Substitutions in a nanobody against a YbaB/EbfC family protein

A proline in a short loop is the landmark of this site on the target, a YbaB/EbfC family nucleoid-associated protein from a Peptococcaceae bacterium. Strands and a helix nearby carry both acidic and basic side chains.

Target sequence: MMQNMGSIIQQMQQVQQALREMKIEVGDPAGIFRVVINGRQEVAGVEFDPAALSPDRIEELQSAVAAVFNRAITESKQMVKGEIAKMTQGMNLPNLPGMF

Starting nanobody (VHH): QVQLQESGGGLVQSGGSLRLSCAASRNIIRYSIMGWYRQAPGNQRELVASIVSDGDTYYVDSVKGRFTISRDIAENTVYLQMNSLNPEDTAVYYCKGRDPSDDSFEDYWGKGTQVTVSS

Here is the predicted structure of the unmutated complex.
Amino acid sequence: MMQNMGSIIQQMQQVQQALREMKIEVGDPAGIFRVVINGRQEVAGVEFDPAALSPDRIEELQSAVAAVFNRAITESKQMVKGEIAKMTQGMNLPNLPGMF
Amino acid sequence: QVQLQESGGGLVQSGGSLRLSCAASRNIIRYSIMGWYRQAPGNQRELVASIVSDGDTYYVDSVKGRFTISRDIAENTVYLQMNSLNPEDTAVYYCKGRDPSDDSFEDYWGKGTQVTVSS
């Protein structure tokens, strides 16, 4: 039942790639700002409502961007919760923080 | 290459109700922002209501308290319940969505469903 280090690294890379392919679109409900983020919390794209790009609305825009990014990180982690457990089932991986 | 199909439109008297449905050909509702838009003759298409991935909703002021957006993730369908309709709600209603796993970042639109409110 022991796996060599090369097989473990290959399995970890497969999990990392699967997480990159899982994506979620997150935004504020009014549509000021939206982001697409993957299962590794990497940003694939952002979009602004052009009407929000005025000097009068800078504080509103900044607040929306911060809230959306925080929510996107949270929702990305929630989206992949359980999927990491499924993907790593039966693997003999080190239990180190930040590995995933 | 998501297809969105609206249904439920029709002719209704002022004060009446309609329920619109938007069926998606792929399971995208849980992980995308979905929206209802409308376009009256001579006007630009405008947002009516949206529902974001965590379930929060938004409504333009003209429909607040009268319209409700909802979704059934298992059926891959988004709804718009429209109550207390008035003639100013007359328009073609469109469903909009996006597949976040699609690298094109393209918005997908349905073909629209006509809502006509008679006085």

Numbering runs sequentially along each chain, not by an antibody scheme, and the landmark is target P29. Every structure and outcome here is computed, with no assay behind it. Each candidate carries substitutions in the binder and is compared with the incumbent, the best design so far.

1. Q: What happens with Y31L in CDR1 and S101R in CDR3?

A: Predicted binding is improved, and this candidate becomes the incumbent. L31 keeps the backbone hydrogen bond to target E25 but gives up the tyrosine's packing on target I24 and M79. R101, like the serine, only grazes target E21 and K23. Binder P100 gains packing on target V36, while binder D103 loses its salt bridge to target K23. These contacts do not clearly explain the gain or assign it to either substitution.

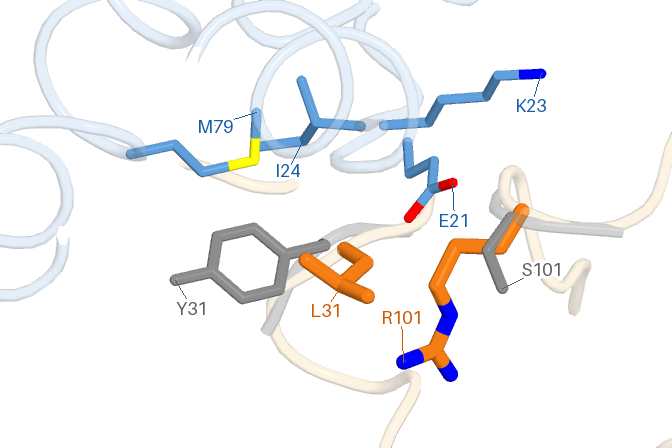
Y31L and S101R near target E21, K23, I24 and M79, with old side chains gray, new ones orange and target residues blue. Only one of the repeated predictions is pictured each time, with dashes for its possible hydrogen bonds; some don't hold up in repeat predictions, and the text doesn't count them.

2. Q: How do I33Q in CDR1 and D56Y in CDR2 fare together?

A: Predicted binding is essentially unchanged, so the incumbent stays. Q33 trades the isoleucine's packing on target E25, G27 and R34 for a hydrogen bond to the target P29 backbone. Y56 rests on target R71, whereas the aspartate lay against P29. Gains and losses may cancel.

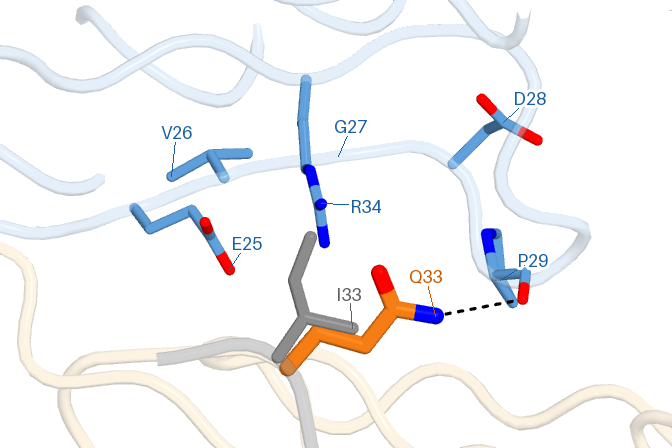
I33Q with target E25, V26, G27, D28, P29 and R34.

3. Q: What does S50M do in CDR2?

A: It comes out far behind in the prediction and is dropped. The serine donates a hydrogen bond to the target P29 backbone, which a methionine side chain cannot do. That loss is a plausible cause, but the variant's placement is too uncertain for its contacts to be read.

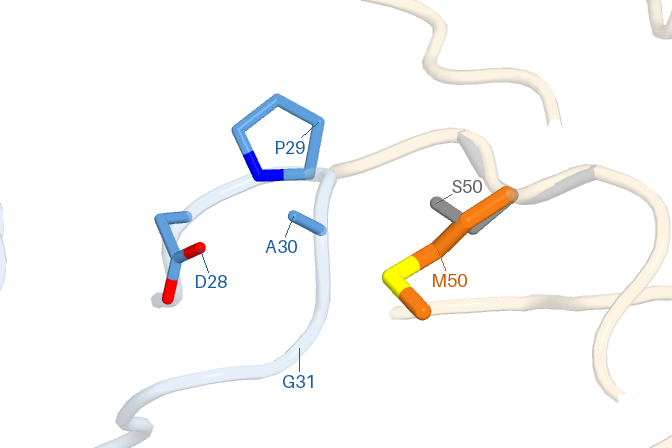
S50M, overlaid on the incumbent's pose, with target D28, P29, A30 and G31.

4. Q: What does S50N do?

A: It comes out ahead in the prediction and is carried forward. Asparagine makes the same hydrogen bond as serine, to the target P29 backbone. Its amide may reach that partner with better geometry, though the contacts alone do not distinguish the two.

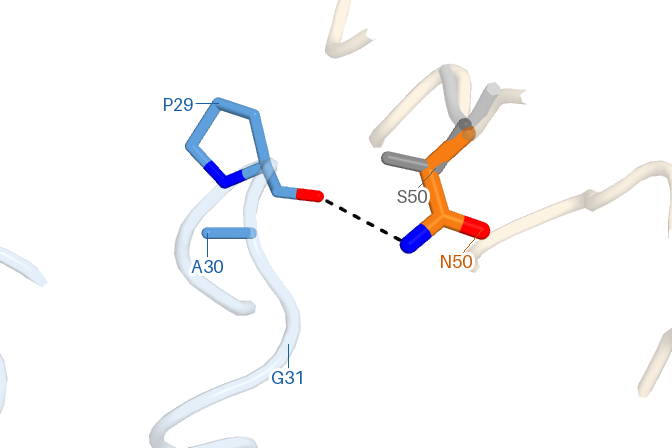
S50N with target P29, A30 and G31.

5. Q: What is the effect of T57P in CDR2?

A: It is expected to hurt and is not kept. Both residues merely brush target P29, so contacts offer no explanation. Proline restricts the backbone and removes its NH, which may disturb the binder's own structure here.

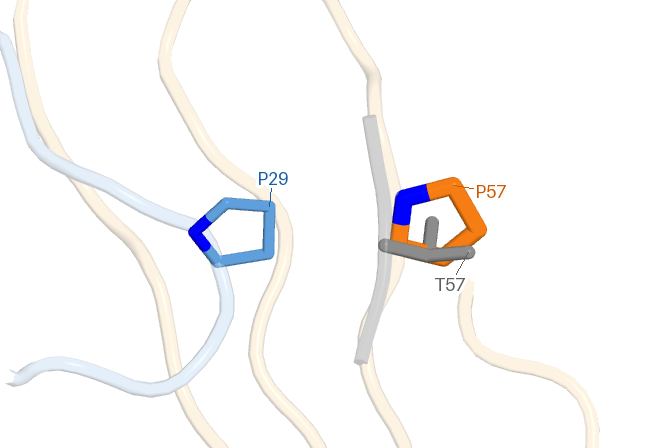
T57P beside target P29.

6. Q: How does V52F fare in CDR2?

A: Predicted binding is reduced, and valine stays. The ring extends the valine's packing on target P29 to G27 and D28. However, binder N50 loses its hydrogen bond to P29, binder D56 its packing there, and binder D54 its salt bridge to target R71. The extra bulk probably displaces useful neighbours.

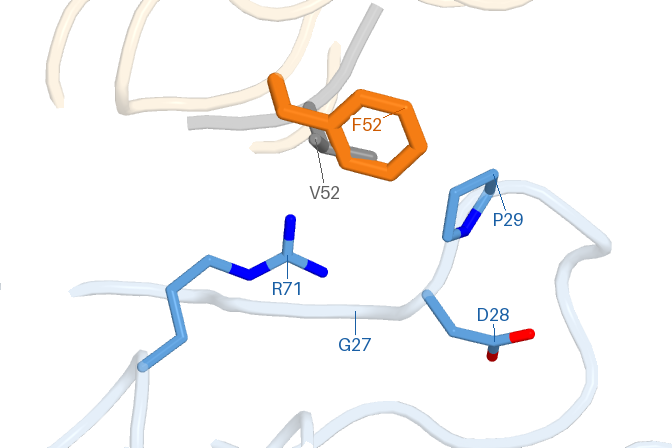
V52F with target G27, D28, P29 and R71.

7. Q: What happens with T57M?

A: The prediction shows no real change, and threonine stays. Methionine also only skims target P29. Its tolerance suggests that the trouble with proline lies in the backbone rather than in losing the threonine hydroxyl.

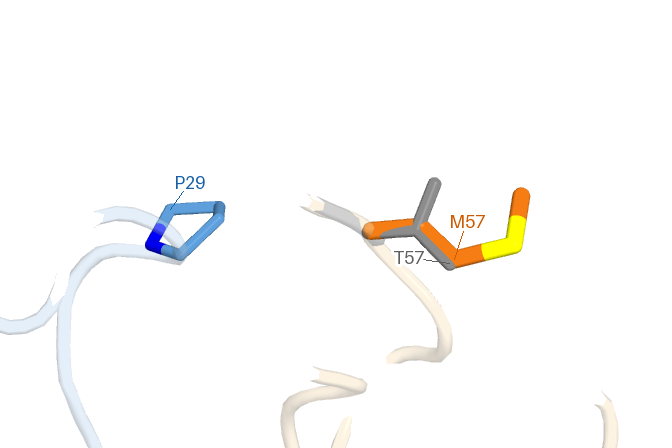
T57M beside target P29.

8. Q: What do L31M and I33Y do to CDR1?

A: Predicted binding is greatly reduced, and neither is kept. M31 retains the backbone bond to target E25. Y33 preserves the isoleucine's contacts, adds packing on target D28, and hydrogen-bonds to the backbone of target D28, P29 and G31. Yet binder V52 loses its hold on P29. The tyrosine may crowd the loop, although it is not tested alone; added contacts need not mean a better fit.

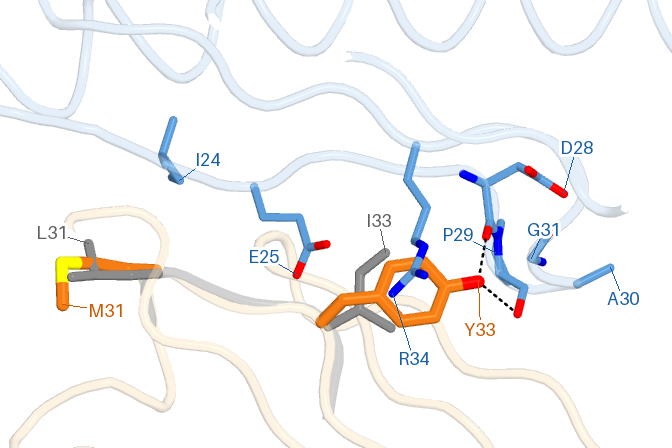
I33Y and L31M with target I24, E25, D28, P29, A30, G31 and R34.

9. Q: How about S53D in CDR2 with P100A in CDR3?

A: The pair comes out behind in the prediction and is set aside. S53 packs on target I24 and hydrogen-bonds to target E75. D53 instead packs on target V26 and E75 and forms a salt bridge with target R71, placing its negative charge beside that of E75. A100 still touches target K23 and I24 but loses the proline's packing on E25 and V36. Repulsion, lost packing or both could be responsible.

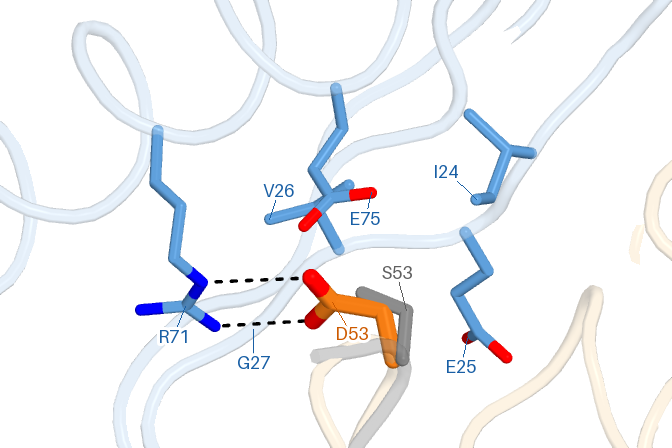
S53D with target I24, E25, V26, G27, R71 and E75.

10. Q: What follows from T57V and Y58V in CDR2?

A: Together they are expected to hurt, so the incumbent stands. Position 57 remains marginal to the interface. Y58 covers target P29 and A30, but V58 reaches only P29, and binder D56 loses its packing there. Thinner coverage of the loop is a plausible cause.

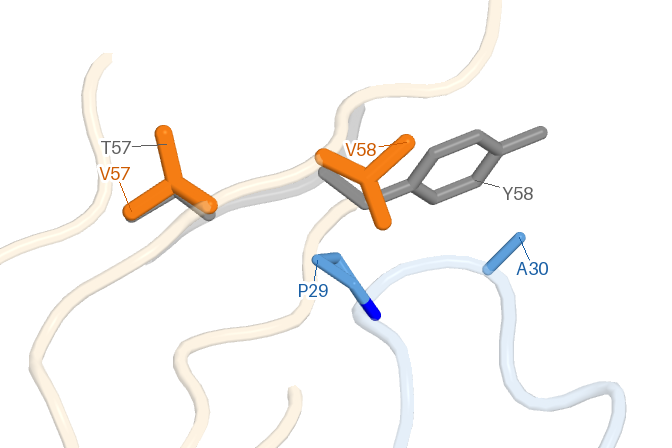
Y58V and T57V with target P29 and A30.

11. Q: What does Y58F do?

A: Predicted binding stays about level, and tyrosine is retained. Phenylalanine covers target P29 and A30 just as tyrosine does. Aromatic faces stack well on proline, and the hydroxyl appears dispensable.

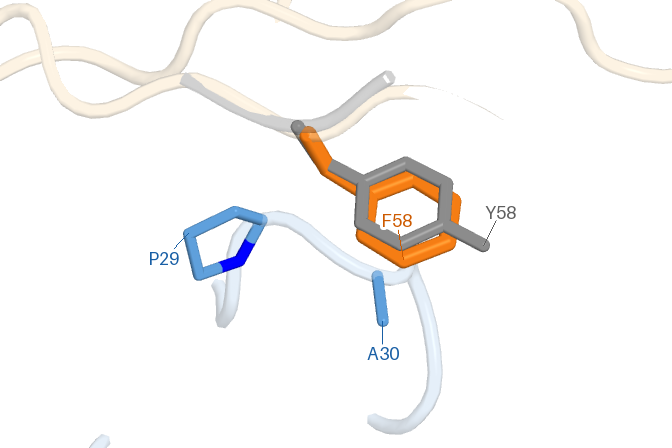
Y58F with target P29 and A30.

12. Q: What happens when V52Y is combined with R101S?

A: This candidate falls far behind in the prediction and is discarded. Y52 spreads from target P29 onto G27 and D28 and hydrogen-bonds to the loop's backbone. As with phenylalanine, binder N50 and D56 lose their contacts with P29, again suggesting crowding. S101 grazes target K23 but no longer E21, and this reversion may share the blame.

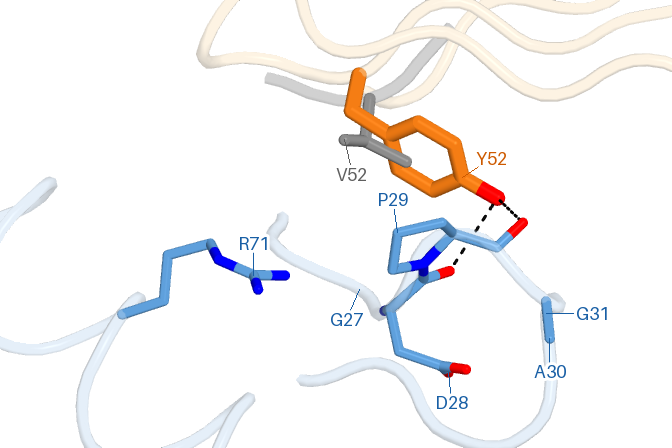
V52Y with target G27, D28, P29, A30, G31 and R71.

13. Q: How do L31N and Y58E fare?

A: Predicted binding is reduced, and both are dropped. N31 keeps the backbone bond to target E25 and adds packing on target I24. E58, like the tyrosine, touches target P29 and A30. No contact is lost to account for the result, though a carboxylate may suit that nonpolar surface less well than a ring.

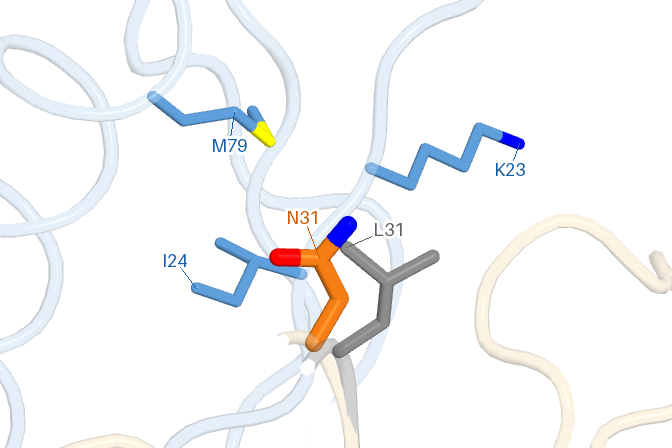
L31N with target K23, I24 and M79.

14. Q: What is the effect of V52D with D56V?

A: The pair is expected to hurt badly and is not adopted. Both original residues pack on target P29. D52 forms a salt bridge with target R71 instead, and V56 finds no consistent partner. The new charge pair apparently cannot make up for uncovering the proline.

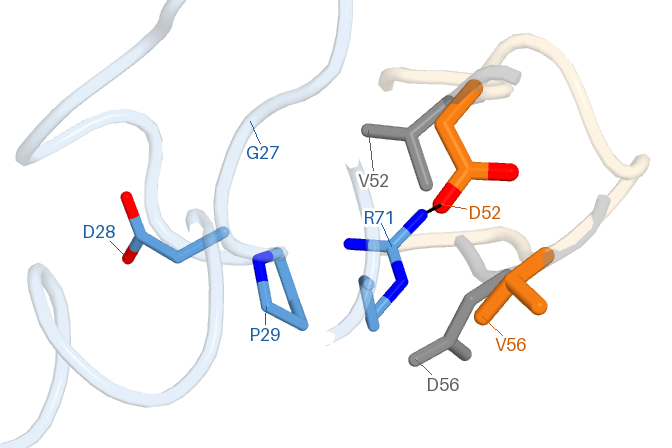
V52D and D56V with target G27, D28, P29 and R71.

15. Q: What does R101W do?

A: It comes out behind in the prediction, so arginine stays. Where arginine only grazes the target, tryptophan hydrogen-bonds to the backbone of target E21. Next door, binder P100 loses its packing on target E25 and V36. The rigid ring may pull this part of CDR3 out of position.

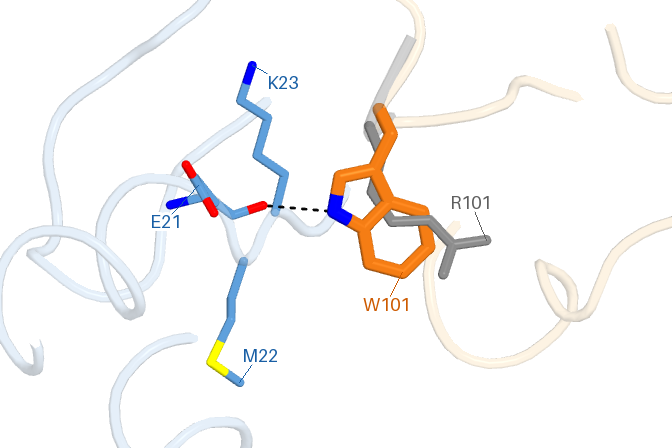
R101W with target E21, M22 and K23.

16. Q: What happens with F105H in CDR3?

A: Predicted binding is effectively unchanged, and phenylalanine remains. F105 lies on target V36, A44 and G45, whereas histidine just brushes target E47. That packing therefore seems to contribute little.

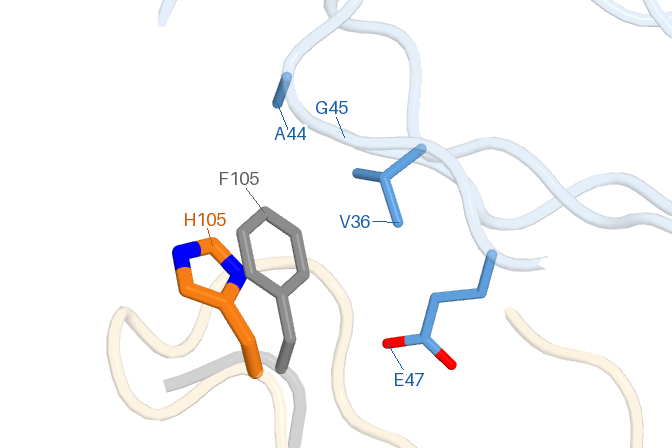
F105H with target V36, A44, G45 and E47.

17. Q: How does N50R fare alongside Y58N?

A: The two roughly tie with the incumbent in the prediction and are not kept. R50 preserves the hydrogen bond to the target P29 backbone and adds another to target A30. N58 loses the tyrosine's packing on A30, and binder V52 slips off P29. The effects may offset each other. Position 50 can evidently hold a long side chain here, so methionine's problem is more likely chemistry than length.

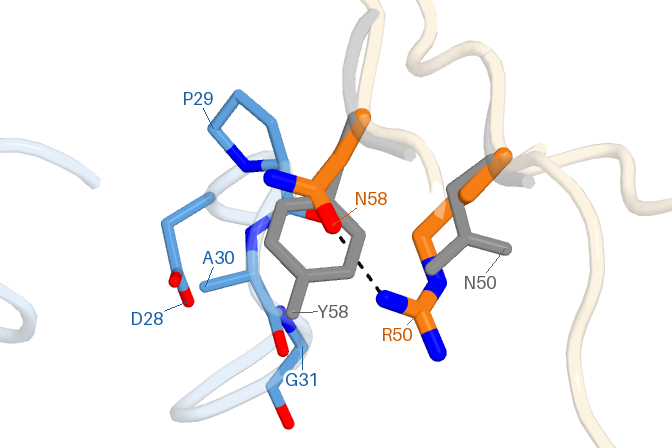
N50R and Y58N with target D28, P29, A30 and G31.

18. Q: What do V52T and D56Y do together?

A: They are expected to help, and both are carried forward. Threonine, close to valine in shape, keeps the packing on target P29 and adds a hydrogen bond to target R71. Y56 maintains the aspartate's contact with P29 and also lies against R71, whose flat, charged end suits an aromatic ring. Binder S53 exchanges its hydrogen bond to target E75 for one to the target E25 backbone. Neither substitution is tested alone, so the credit belongs to the pair.

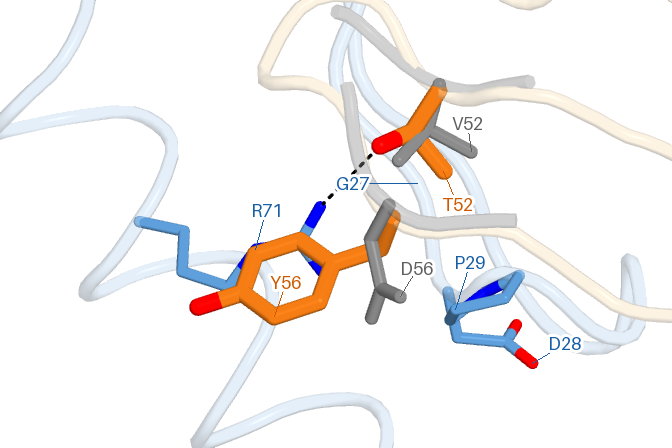
V52T and D56Y with target G27, D28, P29 and R71.

Candidate 18 is the best design overall, carrying Y31L, S50N, V52T, D56Y and S101R. It comes out far ahead of the start in the prediction, with a confidently modelled interface.

Final sequence: QVQLQESGGGLVQSGGSLRLSCAASRNIIRLSIMGWYRQAPGNQRELVANITSDGYTYYVDSVKGRFTISRDIAENTVYLQMNSLNPEDTAVYYCKGRDPRDDSFEDYWGKGTQVTVSS

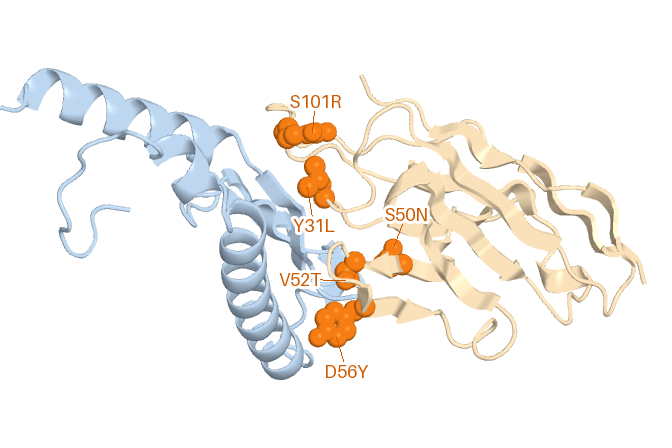
The whole final complex, with the target pale blue, the binder pale orange and side chains that differ from the start as orange spheres.

What does this target want from a binder? The predictions favor a close, uncrowded fit around target P29. Binder position 50 should donate a hydrogen bond to the loop's backbone, with asparagine preferred over serine. Position 52 should be small and branched. Threonine there, paired with tyrosine at 56, engages both target P29 and R71. Either aromatic ring tried at 58 covers target P29 and A30.

Along the target strand, binder L31, I33 and S53 hydrogen-bond to E25, and binder P100 packs on target K23 through E25 and V36. The final model also has salt bridges from binder R98 to target E25 and E47, and from binder R30, D54, D103 and D107 to target E75, R71, K23 and R34, respectively. None of these charged binder residues is varied, so their value is untested. Position 105 tolerates histidine, and 57 tolerates methionine.

The predictions argue against methionine at 50, aromatic bulk at 52, proline at 57 and tryptophan at 101. Paired substitutions suggest, less firmly, avoiding tyrosine at 33, aspartate at 52 or 53, and valine or glutamate at 58. Above all, they favor new contacts that leave the existing hold on target P29 intact.